# Antibody substitutions at the surface of a DUF2914 domain

The starting design is an antibody Fv whose heavy and light chains both rest on a bacterial DUF2914 domain-containing protein, covering parts of its strands and an adjoining loop.

Target sequence: MCEGIKDHRPRDEAIVFSIRLGSIYCFTDFEPVPDKTNIYHRWFIRDKLRTERKLPVKPARWSTFSKIRLLKGDKGPWRVEITDQQGIIFQTLRFSVTD

Starting design: VH: QVQLVQSGAEVKKPGASVKVSCKASGYTFTSDYIHWVRQAPGQGLEWMGYINPFKGDTNYHQNFKDRVTMTRDTSISTAYMELSRLRSDDTAVYYCARLGNQDPGGKIFEPWGQGTTVTVSS VL: DIVMSQSPSSLSASVGDRVTITCKSSQSLYRSLYGRNLLAWYQQKPGKSPKLLIYWASTRLSGVPDRFSGSGSGTDFTLTISSLQPEDFATYYCQQLSDLTTFGQGTKLEIK

Computed backbone of the complex, before any changes:
């Protein structure tokens, strides 16, 4: 099971982060994990893949995360695709970065 | 619109190599995996492998791993599949397909290229 | 490789008929990390590339007519066409995406 993306603000009706945070984290919690495998966090800004993070997961339950450092031009729509090693998505998390 | 356009038909002799191109447009090329699938005349679909265009890493089906090379050129949004030491039973239509985002929460094979006919005969 | 077996290999039917095509996998296609059965159905007409109909066993792709439906879970899956139309005569393939990917051998649907 994936948990999603966290910041310092309480969640409201839309997921919006301030660019002043400097970094955004994506936390994922997997249960059950039947066998050791890799999952990926694929971070997109305005539909362009920024980075792809390979994250090992192990039985029986595994929590992991990745982060992205926010750059000057990083306002706008973001998403993180949570995938297997062949790129098949099992969850997409969407958010925006503003002032 | 999102398109995959493949190179034209090829006729080869046994022992030769063929390199098929697959040019992507309408999306960010490095965002989605490209898979290669072939179909011999009158036969079903046979998966050959994939490339991740972002990092260039590949995964090949065991039946092809000794003869296939998948590459890409991100500057022209093009994926390539090269099959060497061709045999007559390599005669087939070769397709590229994007593992793309169709709806929130999932990726599927869409679109497919139009196919490239490769004929291997003496 | 997960082996995908389709039944029947070919089928003759008339416009208006209800048709079922089955697909069986050598291993479960349910992946707990996805919470999904990773099974897709394709239609292919001669000289054309395959067209996706159904993914995740039962989710119809946008624009696919309501007469196409998918069902099943684990190792046993079915594509149903509730009332055949002339444009539905084609070859149908199932595909697993649970461990890399493999396709069924196809089911040719012909006019009776």
């Amino acid at each position: 099971m994936c948990e999603g993306i966290k910041d310092h603000r309480p969640r409201d009706e839309a997921i919006v982060f301030s660019i002043r945070l400097g970094s955004i984290y994506c936390f994922t919690d997997f249960e059950p994990v039947p066998d050791k495998t890799n999952i990926y966090h694929r971070w997109f800004i305005r539909d362009k893949l920024r980075t792809e993070r390979k994250l090992p997961v192990k039985p029986a339950r595994w929590s992991t995360f990745s982060k992205i450092r926010l750059l000057k031009g990083d306002k706008g729509p973001w998403r993180v695709e949570i995938t297997d090693q062949q790129g098949i998505i099992f969850q997409t998390l969407r958010f925006s970065v503003t002032d | 619109q999102v398109q995959l356009v493949q190179s034209g038909a090829e006729v080869k002799k046994p022992g030769a190599s063929v390199k098929v191109s697959c040019k992507a447009s309408g999306y960010t090329f490095t965002s989605d995996y490209i898979h290669w699938v072939r179909q011999a005349p009158g036969q079903g679909l046979e998966w050959m492998g994939y490339i991740n265009p972002f990092k260039g890493d590949t995964n090949y089906h065991q039946n092809f791993k000794d003869r296939v090379t998948m590459t890409r050129d991100t500057s022209i949004s093009t994926a390539y599949m090269e099959l060497s030491r061709l045999r007559s039973d390599d005669t087939a239509v070769y397709y590229c397909a994007r593992l793309g985002n169709q709806d929130p929460g999932g990726k599927i094979f869409e679109p497919w290229g139009q196919g490239t006919t490769v004929t291997v005969s003496s | 490789d997960i082996v995908m077996s389709q039944s029947p290999s070919s089928l003759s039917a008339s416009v208006g008929d209800r048709v079922t095509i089955t697909c069986k996998s050598s291993q479960s296609l349910y992946r707990s990390l996805y919470g999904r059965n990773l099974l897709a159905w394709y239609q292919q007409k001669p000289g054309k590339s395959p067209k996706l109909l159904i993914y995740w066993a039962s989710t119809r792709l946008s624009g696919v007519p309501d007469r196409f439906s998918g069902s099943g879970s684990g190792t046993d899956f079915t594509l149903t066409i509730s009332s055949l139309q002339p444009e539905d005569f084609a070859t149908y393939y199932c595909q697993q995406l649970s461990d890399l990917t493999t396709f069924g051998q196809g089911t040719k649907l012909e006019i009776k």

With each chain numbered sequentially, heavy S31, N52 and F54 lie against the target's strands around R42, F44 and L49 to E52. Heavy Y33, Y50 and L99 join light L97 and L100 around the target loop from Q85 to I89, while light Y34 reaches target D84 and F90.

All structures and binding outcomes here are computed, and none has been tested by experiment. Each design is compared with the parent sequence, meaning the best one so far.

## 1. Heavy N52Y, L99S and N101D

Heavy N52 hydrogen-bonds to target E52, heavy L99 rests on target G87 and I88, and heavy N101 grazes target E81. What happens with N52Y, L99S and N101D together?

The result is a large predicted loss, with no reliable pose. Serine may leave a gap against the loop, and aspartate may repel target E81, but the three effects cannot be separated.

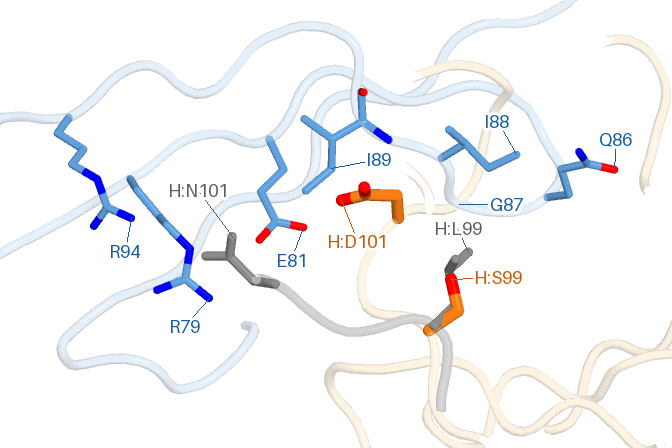
Heavy N101D and L99S, laid onto the parent's pose, with old side chains in gray, new ones in orange and target residues including E81, G87 and I88 in blue. In every panel, a dashed line is a polar contact in that particular model; a bond that most other predictions lack is treated as absent in the text.

## 2. Heavy F54L, light L33I and D99E

Heavy F54 lies across target L49 to E52, light L33 touches target F30, and light D99 has no steady partner. How do the conservative substitutions F54L, L33I and D99E fare?

They make a poorer predicted binder whose placement is uncertain. One possible cause is that leucine cannot cover the strand as a flat ring does.

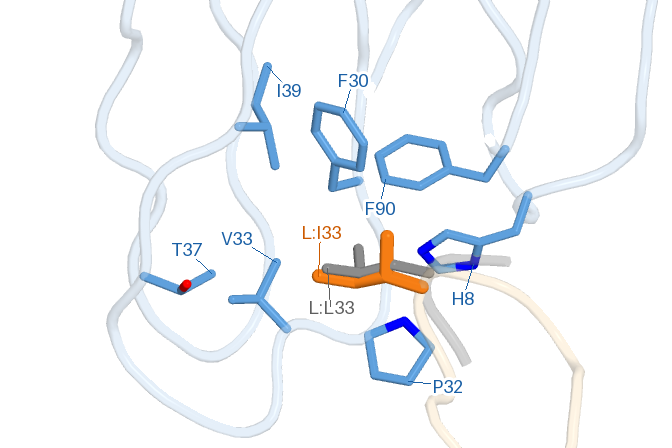
Light L33I near target F30, P32 and F90.

## 3. Heavy F54M and light L97H

What if heavy F54M replaces that ring on the strand, while light L97H replaces a leucine that touches target I88 and bonds through its backbone to target Q86?

The pair is predicted to impair binding severely, and no convincing complex forms. Flexible methionine and polar histidine could each weaken a nonpolar contact.

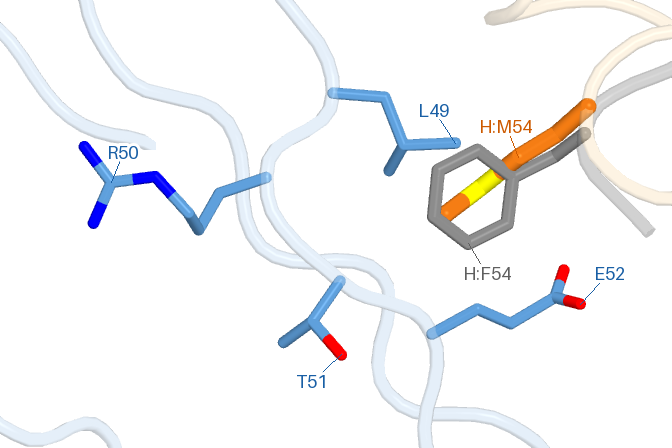
Heavy F54M beside target L49 to E52.

## 4. Heavy Y33H, G105L and G106S

Heavy Y33 covers target Q85 to G87 and bonds to the backbone of Q85, while heavy G105 and G106 skim target I89. What do Y33H, G105L and G106S do?

They bring a predicted loss and leave the pose unresolved. Histidine offers less surface than tyrosine, and replacing glycines may restrict the shape of the binder's loop.

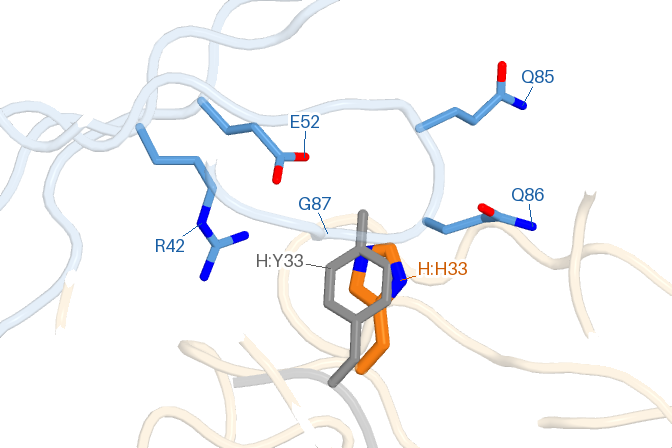
Heavy Y33H beside target Q85, Q86 and G87.

## 5. Light L97Y

Light L97 leans on target I88 and makes a backbone hydrogen bond to target Q86. How does L97Y alone compare?

It is a better predicted binder and becomes the parent sequence. Tyrosine keeps the same partners, so the contacts do not explain the gain, though its ring may fit more snugly against target I88.

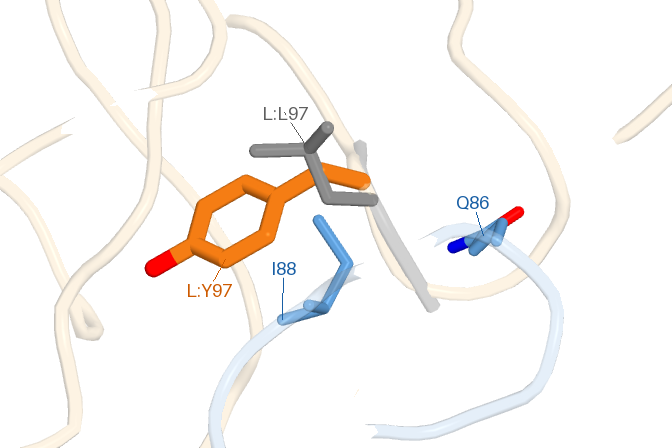
Light L97Y with target Q86 and I88.

## 6. Heavy Y50R and light S32L

Heavy Y50 sits against target Q86, and light S32 now only brushes target P32. Where do Y50R and S32L lead?

They lead to a large predicted loss, without a dependable pose. A flexible, charged arginine may support target Q86 less well than a ring does, although the leucine could also be responsible.

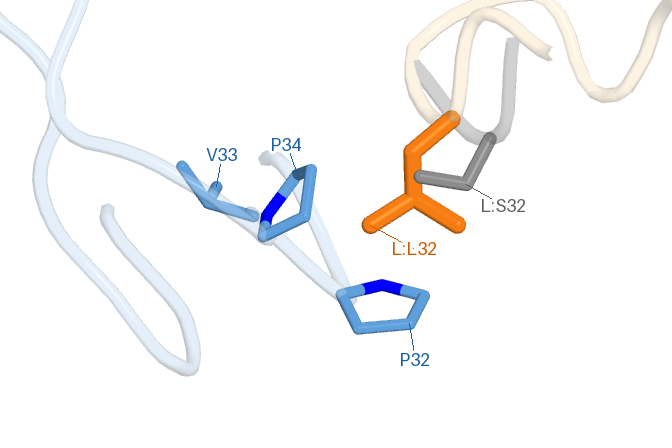
Light S32L near target P32, V33 and P34.

## 7. Light Y34F and S98D

Light Y34 lies along target I88 to F90, hydrogen-bonding to target D84 and the backbone of I88. Light S98 just reaches target Q86. What follows from Y34F and S98D?

This design is a poorer predicted binder. The phenylalanine shifts toward target I5, H8 and F30 while keeping F90, and light R31 forms a salt bridge with target D84. The aspartate remains marginal. The missing hydroxyl probably helped hold the ring beside the target loop, though its effect is not isolated.

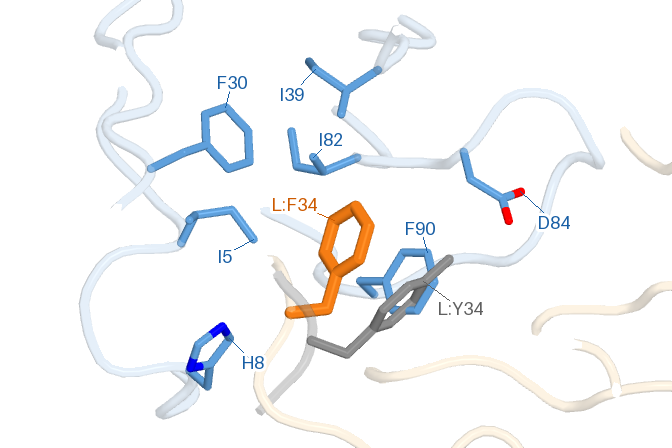
Light Y34F among target I5, H8, F30, D84 and F90.

## 8. Heavy S31L and K107Y, light Y34A

Heavy S31 contacts target R42 and F44. Heavy K107 pairs with target E81 but also sits near the positive R42. What if S31L and K107Y accompany light Y34A, at the position beside target D84?

Binding is predicted to be greatly impaired, and the binder finds no clear position. Losing both the light-chain ring and the salt bridge plausibly outweighs any relief from charge repulsion.

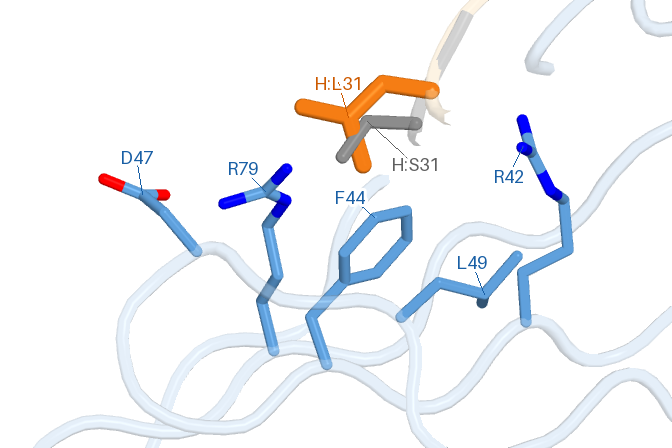
Heavy S31L near target R42, F44, D47 and L49.

## 9. Heavy Y33S and light Y97T

Heavy Y33 covers target Q86 and G87, and light Y97 meets target I88. What is the effect of Y33S and Y97T?

The design is a much poorer predicted binder, with no trustworthy pose. Small polar side chains probably cannot enclose the target loop as the rings do.

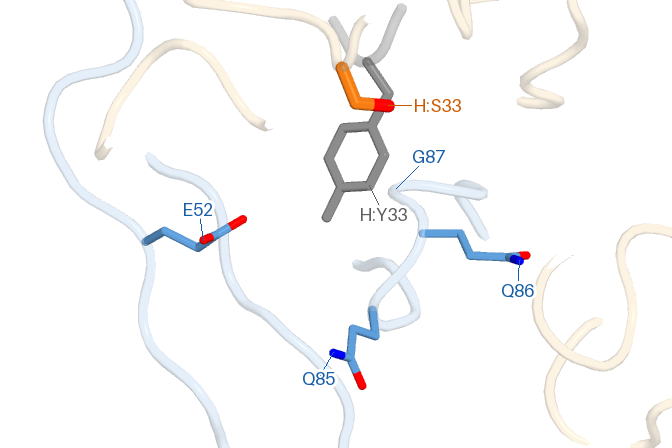
Heavy Y33S beside target Q85, Q86 and G87.

## 10. Light L100I

The backbone of light L100 hydrogen-bonds to target Q86. Does moving a side-chain branch, as L100I does, matter?

It does, giving a predicted loss. Isoleucine hardly reaches target Q86, which bonds to the backbone of light D99 instead, and light Y34 loses its bond to target I88. Branching closer to the backbone may nudge the light-chain loop out of position.

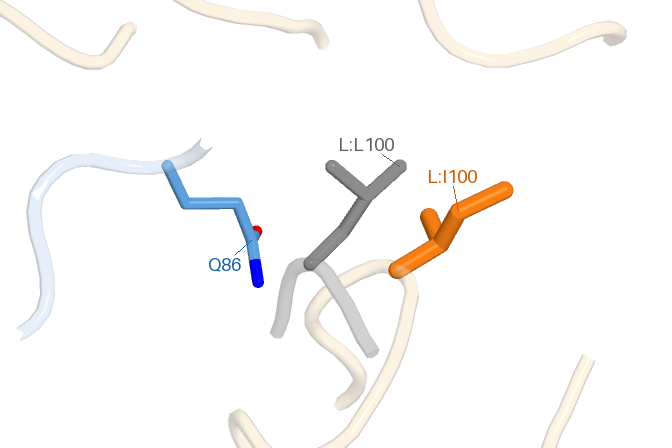
Light L100I next to target Q86.

## 11. Heavy S31N and K55S

Heavy S31 touches target F44 and bonds through its backbone to target R42, while heavy K55 has only slight contact with target E52. What comes of S31N and K55S?

A large predicted gain follows, and both substitutions enter the parent sequence. Asparagine keeps serine's contacts and adds hydrogen bonds to the backbone of target D47 and L49, while heavy S55 stays peripheral. The amide's longer reach is the likelier explanation, but neither change is tested alone.

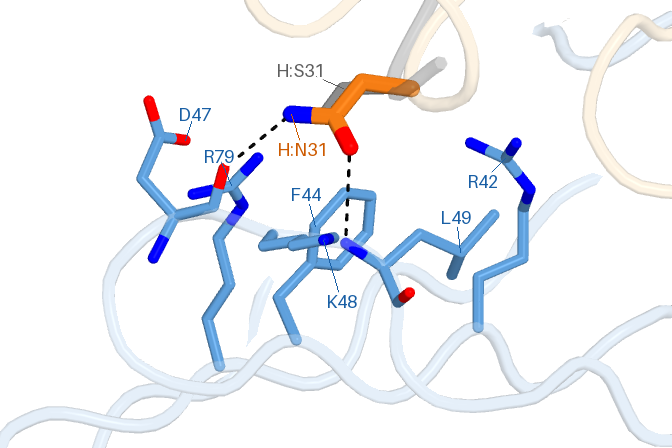
Heavy S31N with target R42, F44, D47 and L49.

## 12. Heavy F54K and F109V

Heavy F54 still spans target L49 to E52, whereas heavy F109 makes no consistent target contact. How does the design respond to F54K and F109V?

They are predicted to impair binding. Lysine bonds to the backbone of target L49 and touches E52, but gives up R50 and T51. Broad coverage may matter more here than a hydrogen bond, and the valine could also disturb the antibody's own packing.

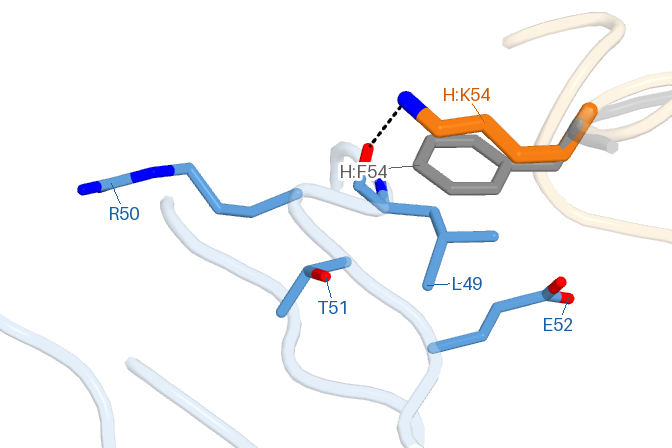
Heavy F54K against target L49 to E52.

## 13. Light L33K

Light L33 nestles against target F30 and F90. What does L33K do there?

This single substitution causes a large predicted loss, and the pose becomes unreliable. The likely reason is the cost of putting a charged group against a nonpolar, aromatic patch.

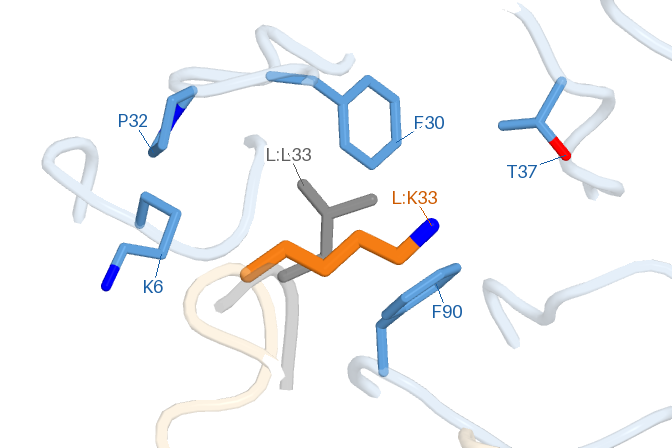
Light L33K, laid onto the parent's pose, near target F30 and F90.

## 14. Heavy L99Q, light S98A and D99S

Heavy L99 rests on target G87 and I88, while light S98 and D99 both graze target Q86. How do L99Q, S98A and D99S change things?

They are predicted to improve binding, and all three are carried forward. Glutamine hydrogen-bonds to the backbone of target Q86 and G87. Nearby, heavy N101 gains a bond to target G87, and heavy D103 settles against target I89 and Q91. Some contacts disappear, including the bond from light Y97 to target Q86.

The new light-chain residues remain marginal. An amide matched to exposed backbone is therefore a plausible source of the gain, though the credit belongs to the set.

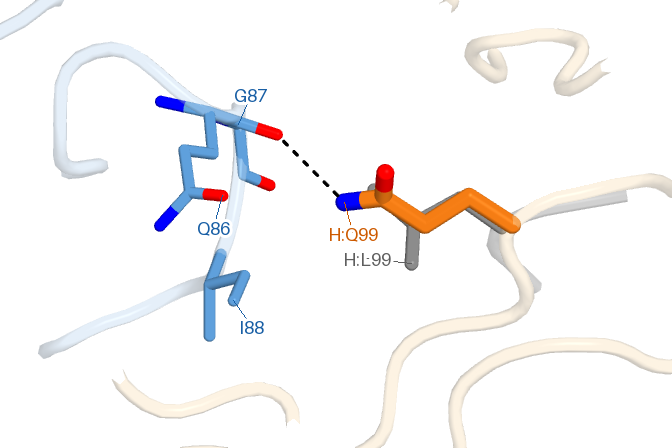
Heavy L99Q beside target Q86, G87 and I88.

## 15. Heavy Y33Q and light Y97L

Heavy Y33 lies on target Q86 and G87, and light Y97 now only skims target I88. What happens with Y33Q and Y97L?

The outcome is a predicted loss. The new glutamine bonds to the backbone of target Q86, but heavy Q99 loses its own bond there and heavy N101 loses its bond to target G87. The leucine makes little contact. The added amide may disrupt an existing network that the ring supported.

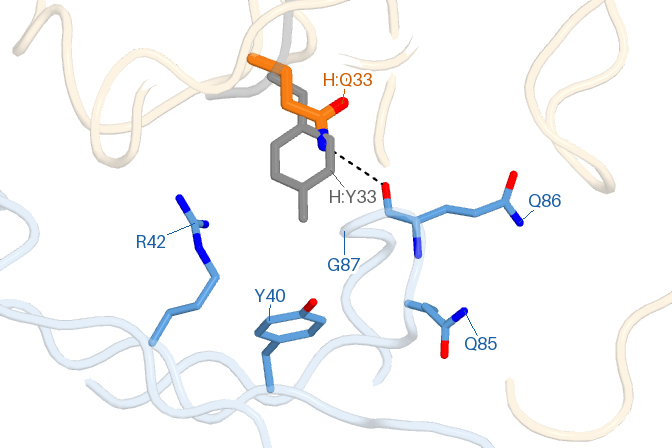
Heavy Y33Q near target Q85, Q86 and G87.

## 16. Heavy N52F

Heavy N52 hydrogen-bonds to target E52. How does an aromatic ring, through N52F, compare?

It makes a poorer predicted binder. Phenylalanine presses against target R42, L49 and E52, but the hydrogen bond is gone and heavy D57 ends up near the similarly charged E52. Extra packing apparently does not compensate that carboxylate for losing a polar partner.

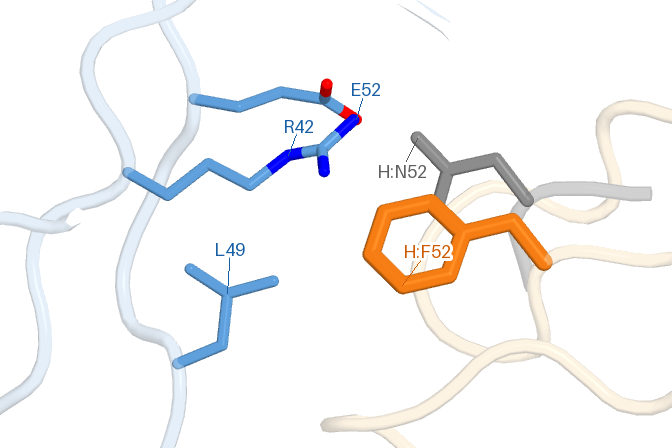
Heavy N52F among target R42, L49 and E52.

## 17. Heavy Y33Q and light A98Q

What if heavy Y33Q, replacing the ring over target Q86 and G87, is paired with light A98Q, where alanine just brushes target Q86?

The predicted loss is large. Heavy Q33 again bonds to target Q86 while heavy Q99 and N101 lose bonds to the loop, and light Q98 adds little contact. The repeated pattern casts suspicion on Y33Q, but the contacts do not explain why this pairing costs more.

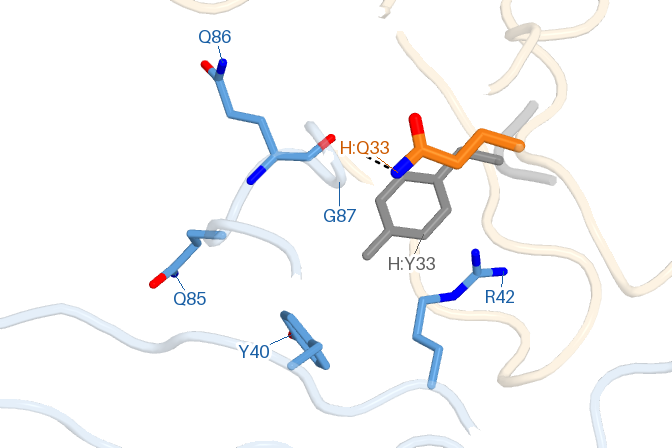
Heavy Y33Q with target Y40, R42 and Q85 to G87.

## 18. Heavy F54Y and light A98S

With heavy F54 across target L49 to E52 and light A98 at the edge of target Q86, what do F54Y and A98S bring?

Predicted binding is essentially unchanged, and the parent sequence stays. Tyrosine still covers target L49, T51 and E52, and serine remains peripheral. Either ring seems to suit this strand.

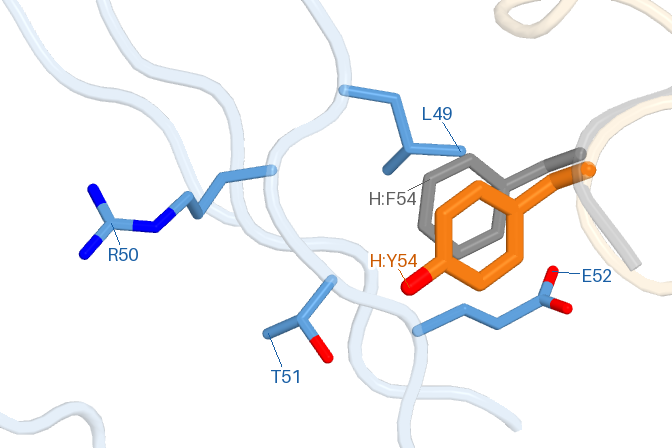
Heavy F54Y against target L49 to E52.

## What the target wants from a binder

Design 14 is the best overall and a much better predicted binder than the start. It carries heavy S31N, K55S and L99Q with light L97Y, S98A and D99S.

Final sequence: VH: QVQLVQSGAEVKKPGASVKVSCKASGYTFTNDYIHWVRQAPGQGLEWMGYINPFSGDTNYHQNFKDRVTMTRDTSISTAYMELSRLRSDDTAVYYCARQGNQDPGGKIFEPWGQGTTVTVSS VL: DIVMSQSPSSLSASVGDRVTITCKSSQSLYRSLYGRNLLAWYQQKPGKSPKLLIYWASTRLSGVPDRFSGSGSGTDFTLTISSLQPEDFATYYCQQYASLTTFGQGTKLEIK

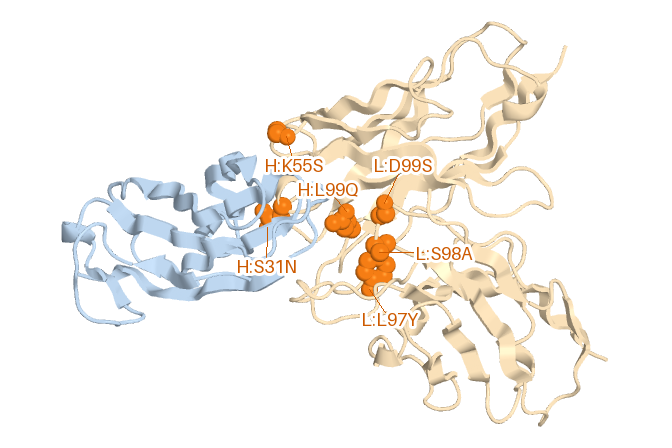
The final complex, with the target in pale blue, the binder in pale orange and side chains that differ from the start as orange spheres.

The predictions favor amides where the target offers backbone or a carboxylate: heavy N31 at target D47 and L49, heavy N52 at target E52, and heavy Q99 and N101 at the loop around target G87. Heavy D103 extends this polar contact to target T92.

They also favor rings around those bonds: phenylalanine or tyrosine at heavy 54 on the strand, and tyrosines at heavy 33 and 50 and light 34 and 97 around the target loop. Leucine suits light 33, beside target F90, and light 100, whose backbone holds target Q86.

The clearest things to avoid, each a predicted loss on its own, are lysine at light 33, phenylalanine at heavy 52 and isoleucine at light 100. Trading the interface rings for smaller or more flexible side chains is also disfavored, although that evidence comes from combined substitutions.